The target was ribonuclease P protein component 2 from Methanocorpusculaceae.

Target sequence: MRPLPPTLRMNRRYILIEVMTDAQAPSQKELYQACASAVRDLFGDTGAAEIRPAVVWSDETYAVVRCSRGTEKKLTAALACVIKAGNLPANTVRFRTVKTSGTIRGAKAGIPCRDSPEGKSI

Starting minibinder sequence: PSQRVRDQIEQLVEAVRPLFDSDRAARLFRREVDRFMREKGETYSEAELMEGLVRLFQGFVHRMEAQ

Predicted starting complex, target first:
């Protein structure tokens, strides 16, 4: 099977976000639900269908959110409006956009070096 | 309001700025933010302020799409 042409492979964009919280990091499902709700609240079902947000990767601090090419500004605005996720109270979670890329690997390149010292307890 | 909340507000305003198609739209939104903070900044809790600002921005976006 031949690979798709480059222009078809470039139909998606990936945004690295830092998940900023005083509490336990939300799950990948909770991150998606927060993002999807914010997109729907700003841009309706029509905008959600245009943007097509998905959380394609996450860890304790970062997540990568996919969108349709050309919708990066809309997704960034929706992400900035998130102030809660899961069952946490309002204003306990924020997303900070760090980097946008045409690939998941390119977005992840925005994550700082991960050799931070381990804390004494958790 | 605390400096933490002031910083969060500025992060929101800067994060949503690229959505605006014109400097005029961005200035109008900033004016609405400043007015909201003058009217509610001393009486709303931090969570209420951020919820209110999110709703303010949502309303602004909905008005832009209606044009």
């Amino acid at each position: 099977m031949r690979p798709l042409p480059p222009t078809l492979r470039m139909n998606r964009r990936y945004i690295l976000i830092e998940v900023m919280t005083d509490a336990q990091a939300p799950s990948q499902k909770e991150l998606y639900q927060a993002c999807a709700s914010a997109v729907r609240d700003l841009f309706g079902d029509t905008g959600a269908a245009e943007i097509r947000p998905a959380v394609v990767w996450s860890d304790e601090t970062y997540a990568v959110v996919r969108c349709s090419r050309g919708t990066e500004k809309k997704l960034t605005a929706a992400l900035a409006c998130v102030i809660k996720a899961g069952n946490l109270p309002a204003n306990t979670v924020r997303f900070r956009t760090v980097k946008t890329s045409g690939t998941i690997r390119g977005a992840k390149a925005g994550i700082p070096c991960r050799d931070s010292p381990e804390g004494k307890s958790i | 309001p605390s400096q933490r909340v002031r910083d969060q507000i500025e992060q929101l305003v800067e994060a949503v700025r690229p959505l605006f198609d014109s400097d005029r739209a961005a200035r109008l939104f900033r004016r609405e933010v400043d007015r909201f903070m003058r009217e509610k900044g001393e009486t709303y809790s931090e969570a209420e302020l951020m919820e209110g600002l999110v709703r303010l921005f949502q309303g602004f976006v909905h008005r832009m799409e209606a044009q």

All structures and binding outcomes described here were computed, not measured.

Step 1 made A15L and L19A, and predicted binding got far worse. On the binder's first helix, Leu19 had rested against the target's Phe43, Lys74 and Ala77, whereas alanine held no lasting contact. Leu15 reached target Thr76, but binder Val16 and Pro18 lost their contacts. Stripping away nonpolar coverage probably hurt, although crowding at position 15 could also have contributed. The starting design remained the parent sequence.

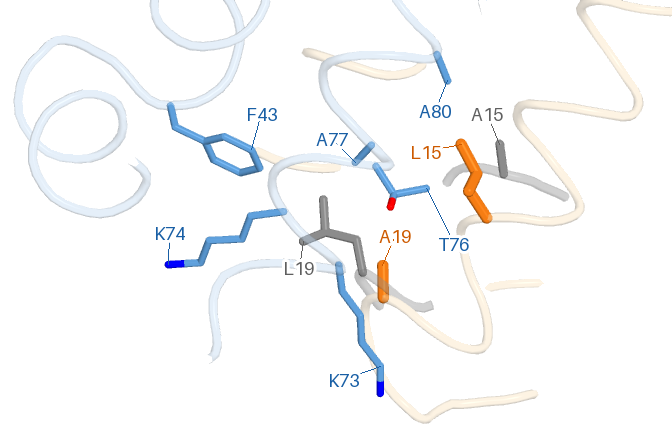
A15L and L19A near target Phe43, Lys74, Thr76 and Ala77, with old side chains gray, new ones orange and target residues blue. In every panel, a dashed line is a polar contact in that particular model; the text goes by what most predictions agree on, which may be fewer bonds.

Once E46S and F57H were considered in step 2, binding was expected to fall sharply relative to the parent sequence. The variant could not be placed reliably on the target. Both edits lay in the third helix, where Glu46 had only grazed target Asn91, while Phe57 had covered target Leu42, Ala77 and Cys81. A smaller, polar histidine plausibly suited that hydrophobic patch poorly. Neither edit was kept.

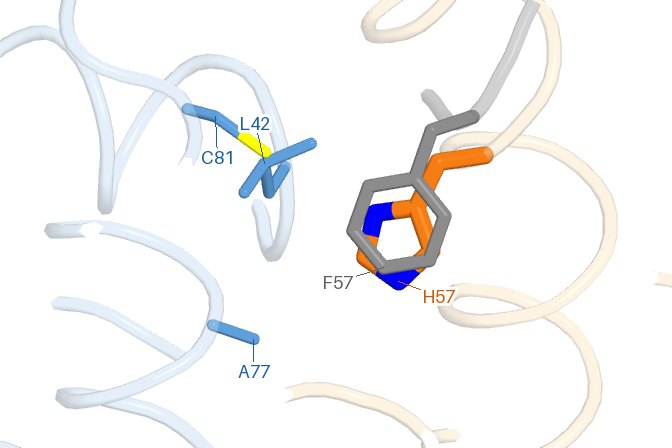
F57H with target Leu42, Ala77 and Cys81.

The takeaway for Q8S and L12Y, in step 3, was that modelled binding deteriorated greatly. Serine lost Gln8's hydrogen bond to target Asn91 and its contact with target Arg94. Tyr12 stayed against target Ala80, as leucine had, and added a hydrogen bond to its backbone. However, the binder shifted and shed contacts farther along the first helix, perhaps to accommodate the ring. Both edits were dropped.

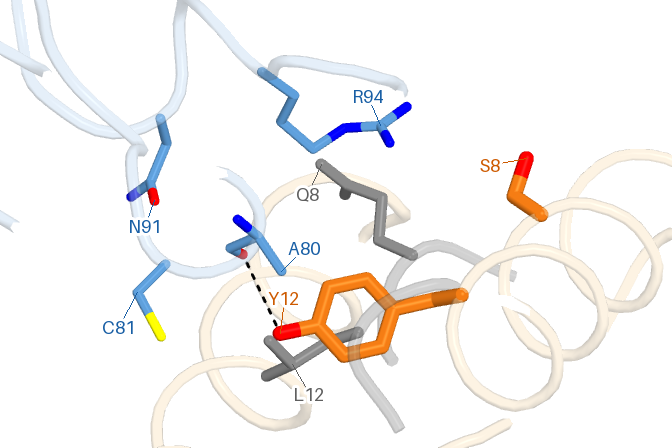
L12Y and Q8S with target Ala80, Cys81, Asn91 and Arg94.

Step 4 paired Q11R with H62R, and the prediction was unfavorable. Gln11's hydrogen bond to target Arg94 disappeared, as did His62's bonds to the backbone of target Asp41 and Leu42. Both arginines merely skimmed the surface. The lost bonds may explain the decline, along with a positive charge placed near the target's Arg94 and Arg96. The parent sequence stood.

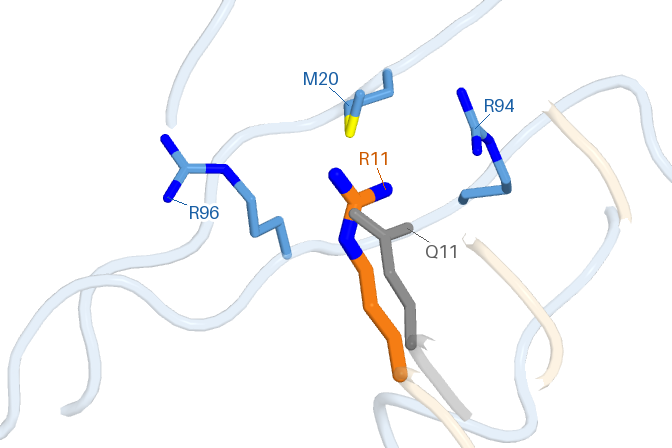
Q11R with target Met20, Arg94 and Arg96.

Given R4F and E46A in step 5, the binder was predicted to bind far worse. Arg4 had lightly touched target Asp22 and Asn91, and phenylalanine was similarly peripheral, near target Asn91 and Arg94. Position 46 remained marginal, and binder His62 lost its bond to target Asp41. These small contact changes did not explain so large a drop, and the pair was discarded.

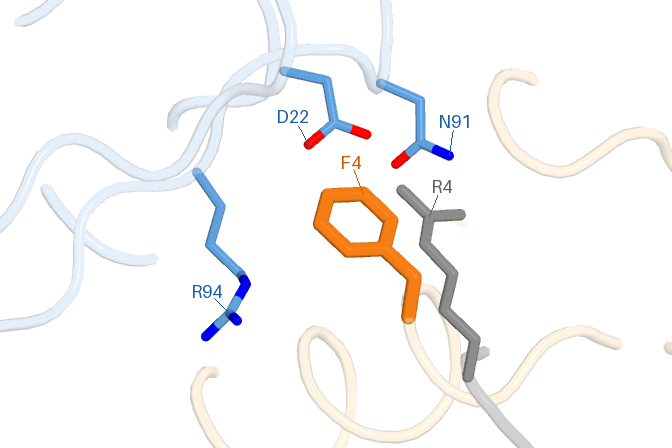
R4F with target Asp22, Asn91 and Arg94.

When it came to E46R and Q58M in step 6, computed binding got much worse. Arg46 lay against target Asn91 and bonded to its backbone, while Met58 kept glutamine's contact with target Leu42 and added Asp41. Contacts thus grew and offered no explanation. Reversing the charge at position 46 or removing the amide at 58 may have carried a cost, and neither edit went forward.

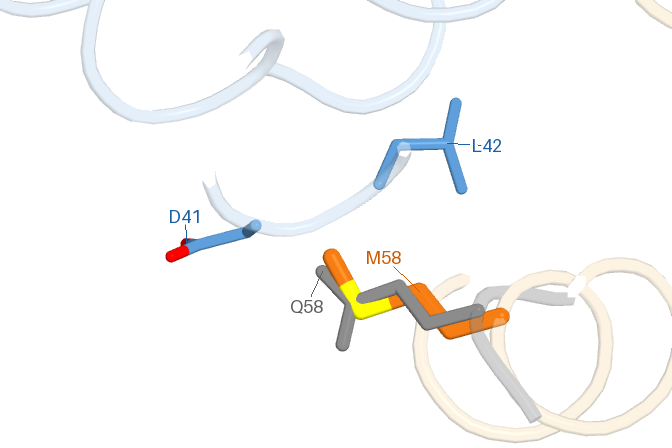
Q58M with target Asp41 and Leu42.

With the L12R and V54T variant of step 7, binding was expected to decrease steeply. Position 12 left target Ala80 for Cys81, where arginine bonded to the backbone. Position 54 left target Cys81 for Asp41, and binder His62 lost its bond to target Leu42. Polar groups were probably poor substitutes for leucine and valine over this nonpolar stretch, and the parent sequence was retained.

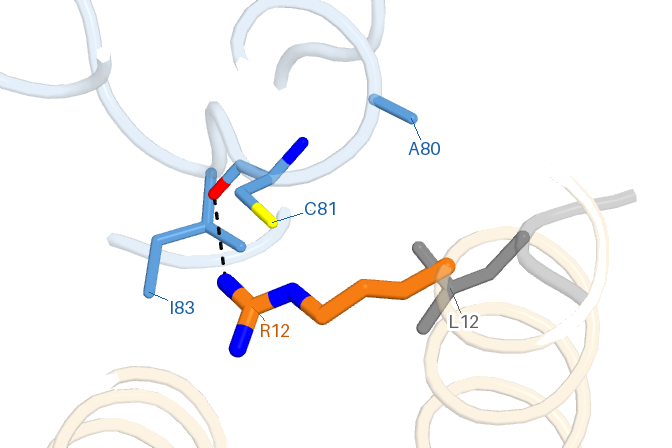
L12R with target Ala80, Cys81 and Ile83.

For A15L and E46F, the takeaway from step 8 was a severe deterioration in predicted binding. No dependable bound arrangement emerged, so new contacts could not be read. Ala15 had sat just within reach of target Thr76 and Ala80, and leucine may have been too bulky there, but its effect could not be separated from that of replacing Glu46. Both edits were set aside.

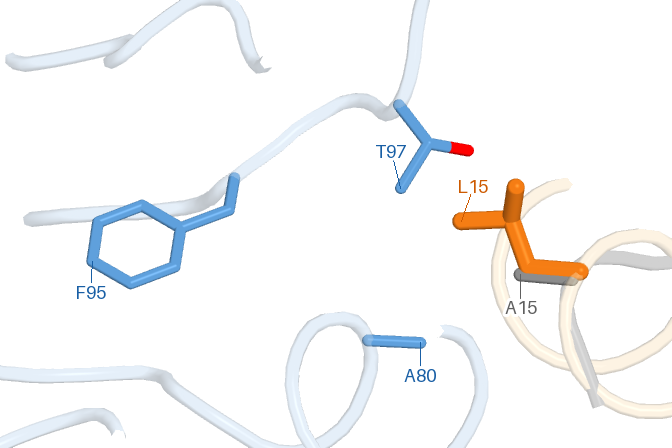
A15L laid onto the earlier design's pose, with target Ala80, Phe95 and Thr97.

Step 9 tried L19Y and M50Y against the target, with essentially no predicted effect. Tyr19 retained leucine's contacts with target Phe43 and Lys74, though not Ala77. Tyr50 kept methionine's contact with target Ile83, exchanged Asn91 for Arg94 and bonded to the backbone of Ala80. Both sites seemed to have room for a ring, but without a gain the parent sequence stayed.

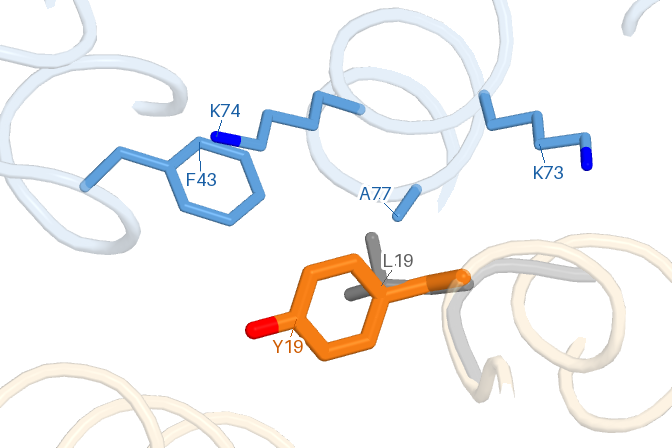
L19Y with target Phe43, Lys73, Lys74 and Ala77.

When the binder was given E46F and E65R in step 10, it was expected to bind much more weakly. Phe46 settled against target Ile83 and Asn91, making more contact than glutamate had. Arg65 lost Glu65's faint touch on target Phe43, and binder His62 lost its bond to target Leu42. Removing these acidic groups may have been costly against a surface bearing several basic residues. The edits were not kept.

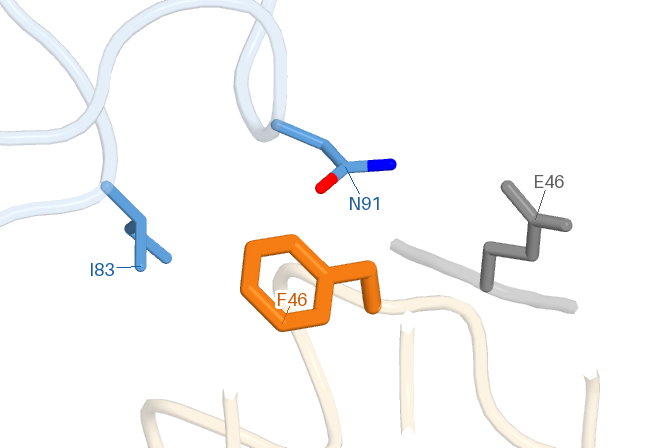
E46F with target Ile83 and Asn91.

As for A15V and Q58N in step 11, modelled binding got far worse. Val15 pressed on target Thr76, which alanine had only brushed. Asn58 kept the contact with target Leu42 and bonded to the backbone of target Asp41, while binder His62 lost its own bond there. Branched valine and short, polar asparagine both favor helices less than the residues they replaced, which may have mattered. Both were dropped.

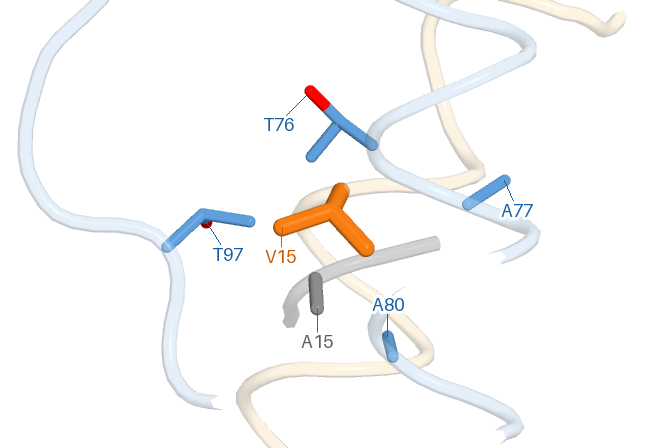
A15V with target Thr76, Ala77, Ala80 and Thr97.

Once Q11E and P18Q were considered in step 12, binding was expected to increase relative to the parent sequence. Glu11 turned glutamine's hydrogen bond with target Arg94 into a salt bridge and also met target Ala80. Gln18 lay against target Lys73, as proline had, and binder Ala15 gained contact with target Ala77. Charge pairing or a more regular first helix without proline could have helped, but neither was isolated. This variant became the parent sequence.

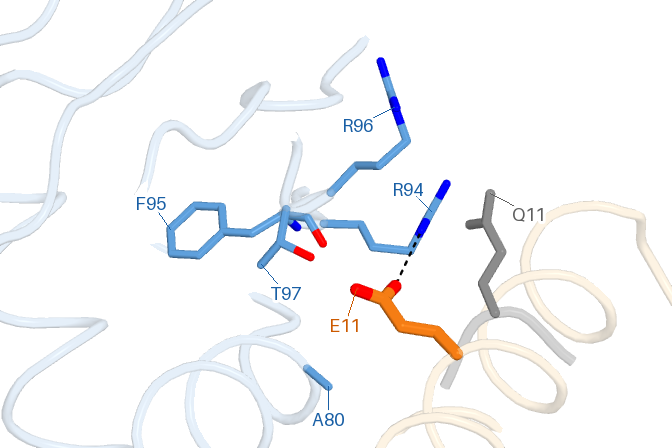
Q11E with target Ala80, Arg94, Phe95 and Arg96.

The takeaway for A47N and M50K, in step 13, was that predicted binding held steady. Asn47 touched target Asn91 just as alanine had. Lys50 traded methionine's packing against target Ile83 and Asn91 for a bond to the Asn91 backbone, and binder Glu51 also bonded to that residue. New polar contacts may have offset the lost packing. The edits were not carried forward.

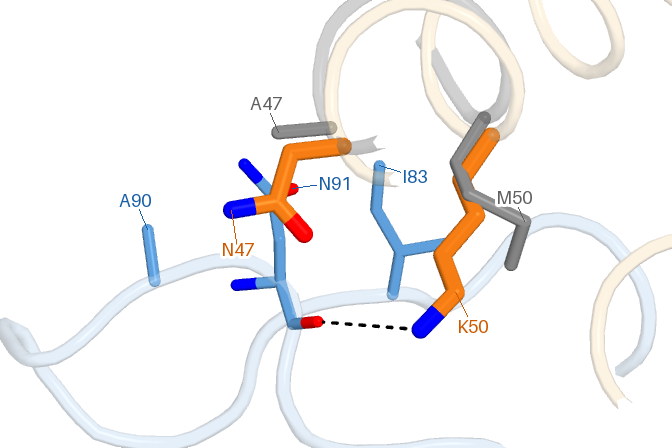
M50K and A47N with target Ile83, Ala90 and Asn91.

Step 14 combined Q8K and E51I, and the prediction was favorable. Gln8 had by now become marginal, whereas Lys8 reached the backbone of target Ala80 with a hydrogen bond, despite lying near the positive target Arg94. Ile51 kept glutamate's contact with target Ala90 but lost Ile83, and binder His62 gained a bond to the backbone of target Asp41. The added bonds may have outweighed the repulsion, though neither edit could be credited alone. Both joined the parent sequence.

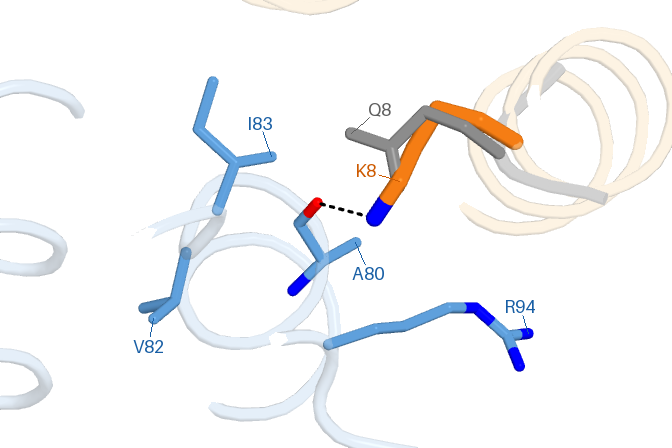
Q8K with target Ala80, Val82, Ile83 and Arg94.

Given E11Q and Q18E in step 15, the binder was predicted to bind about as well as before. Gln11 gave up the salt bridge to target Arg94, stayed against Ala80 and bonded to the backbone of Phe95. Glu18 converted a hydrogen bond with target Lys73 into a salt bridge. Moving the ion pair along the helix appeared to be an even trade, and the parent sequence was unchanged.

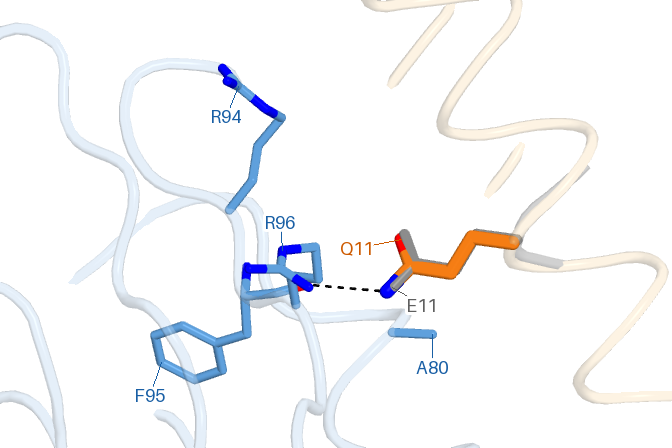
E11Q with target Ala80, Arg94, Phe95 and Arg96.

When it came to E11Q and M50L in step 16, computed binding stayed about where it was. Gln11 replaced the salt bridge with hydrogen bonds to target Arg94 and the Phe95 backbone, while Leu50 touched target Ile83 instead of Asn91. Binder Lys8 gained a backbone bond to target Val82, but binder Arg4 and Glu46 lost their bonds to target Asn91. The salt bridge therefore seemed replaceable in this setting. Neither edit was adopted.

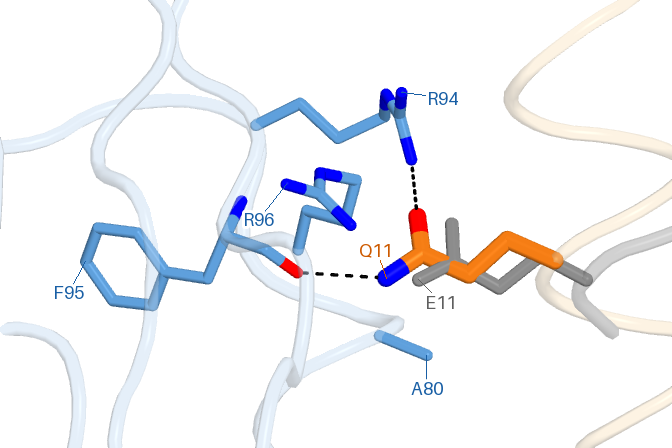
E11Q alongside target Ala80, Arg94, Phe95 and Arg96.

The best design overall came from step 14. It carried Q8K, Q11E, P18Q and E51I, had a confidently modelled interface and was predicted to bind far better than the start.

Final sequence: PSQRVRDKIEELVEAVRQLFDSDRAARLFRREVDRFMREKGETYSEAELMIGLVRLFQGFVHRMEAQ

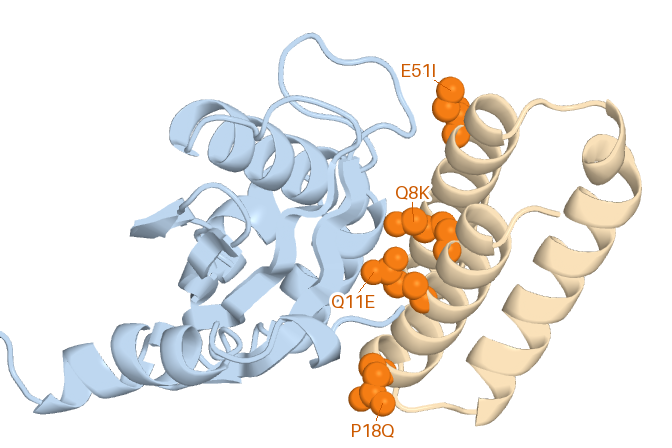
The final complex, with the target pale blue, the binder pale orange and side chains that differ from the start shown as orange spheres.

The predictions favored a nonpolar center, with binder Leu12, Leu19, Val54 and Phe57 covering the target's Leu42, Phe43, Ala77, Ala80 and Cys81. Position 15 fared best as a small alanine, while position 19 appeared to need bulk, from leucine or tyrosine. Around that center, the favored binder offered Lys8 to the target's Ala80 backbone, glutamate or glutamine at 11 to target Arg94, glutamine or glutamate at 18 to target Lys73, and His62 to the backbone of target Asp41 and Leu42. Binder Ile51 sat against target Ala90, and position 50 tolerated varied chemistry.

Because edits came in pairs, these preferences remained inferences. The predictions favored keeping binder Arg4, which ended in a salt bridge with target Asp22, along with Gln58 and Glu46; every variant that replaced Glu46 fared far worse. They argued against enlarging positions 12 or 15, shrinking 19, putting polar side chains in the nonpolar center, and introducing arginine at 11, 62 or 65.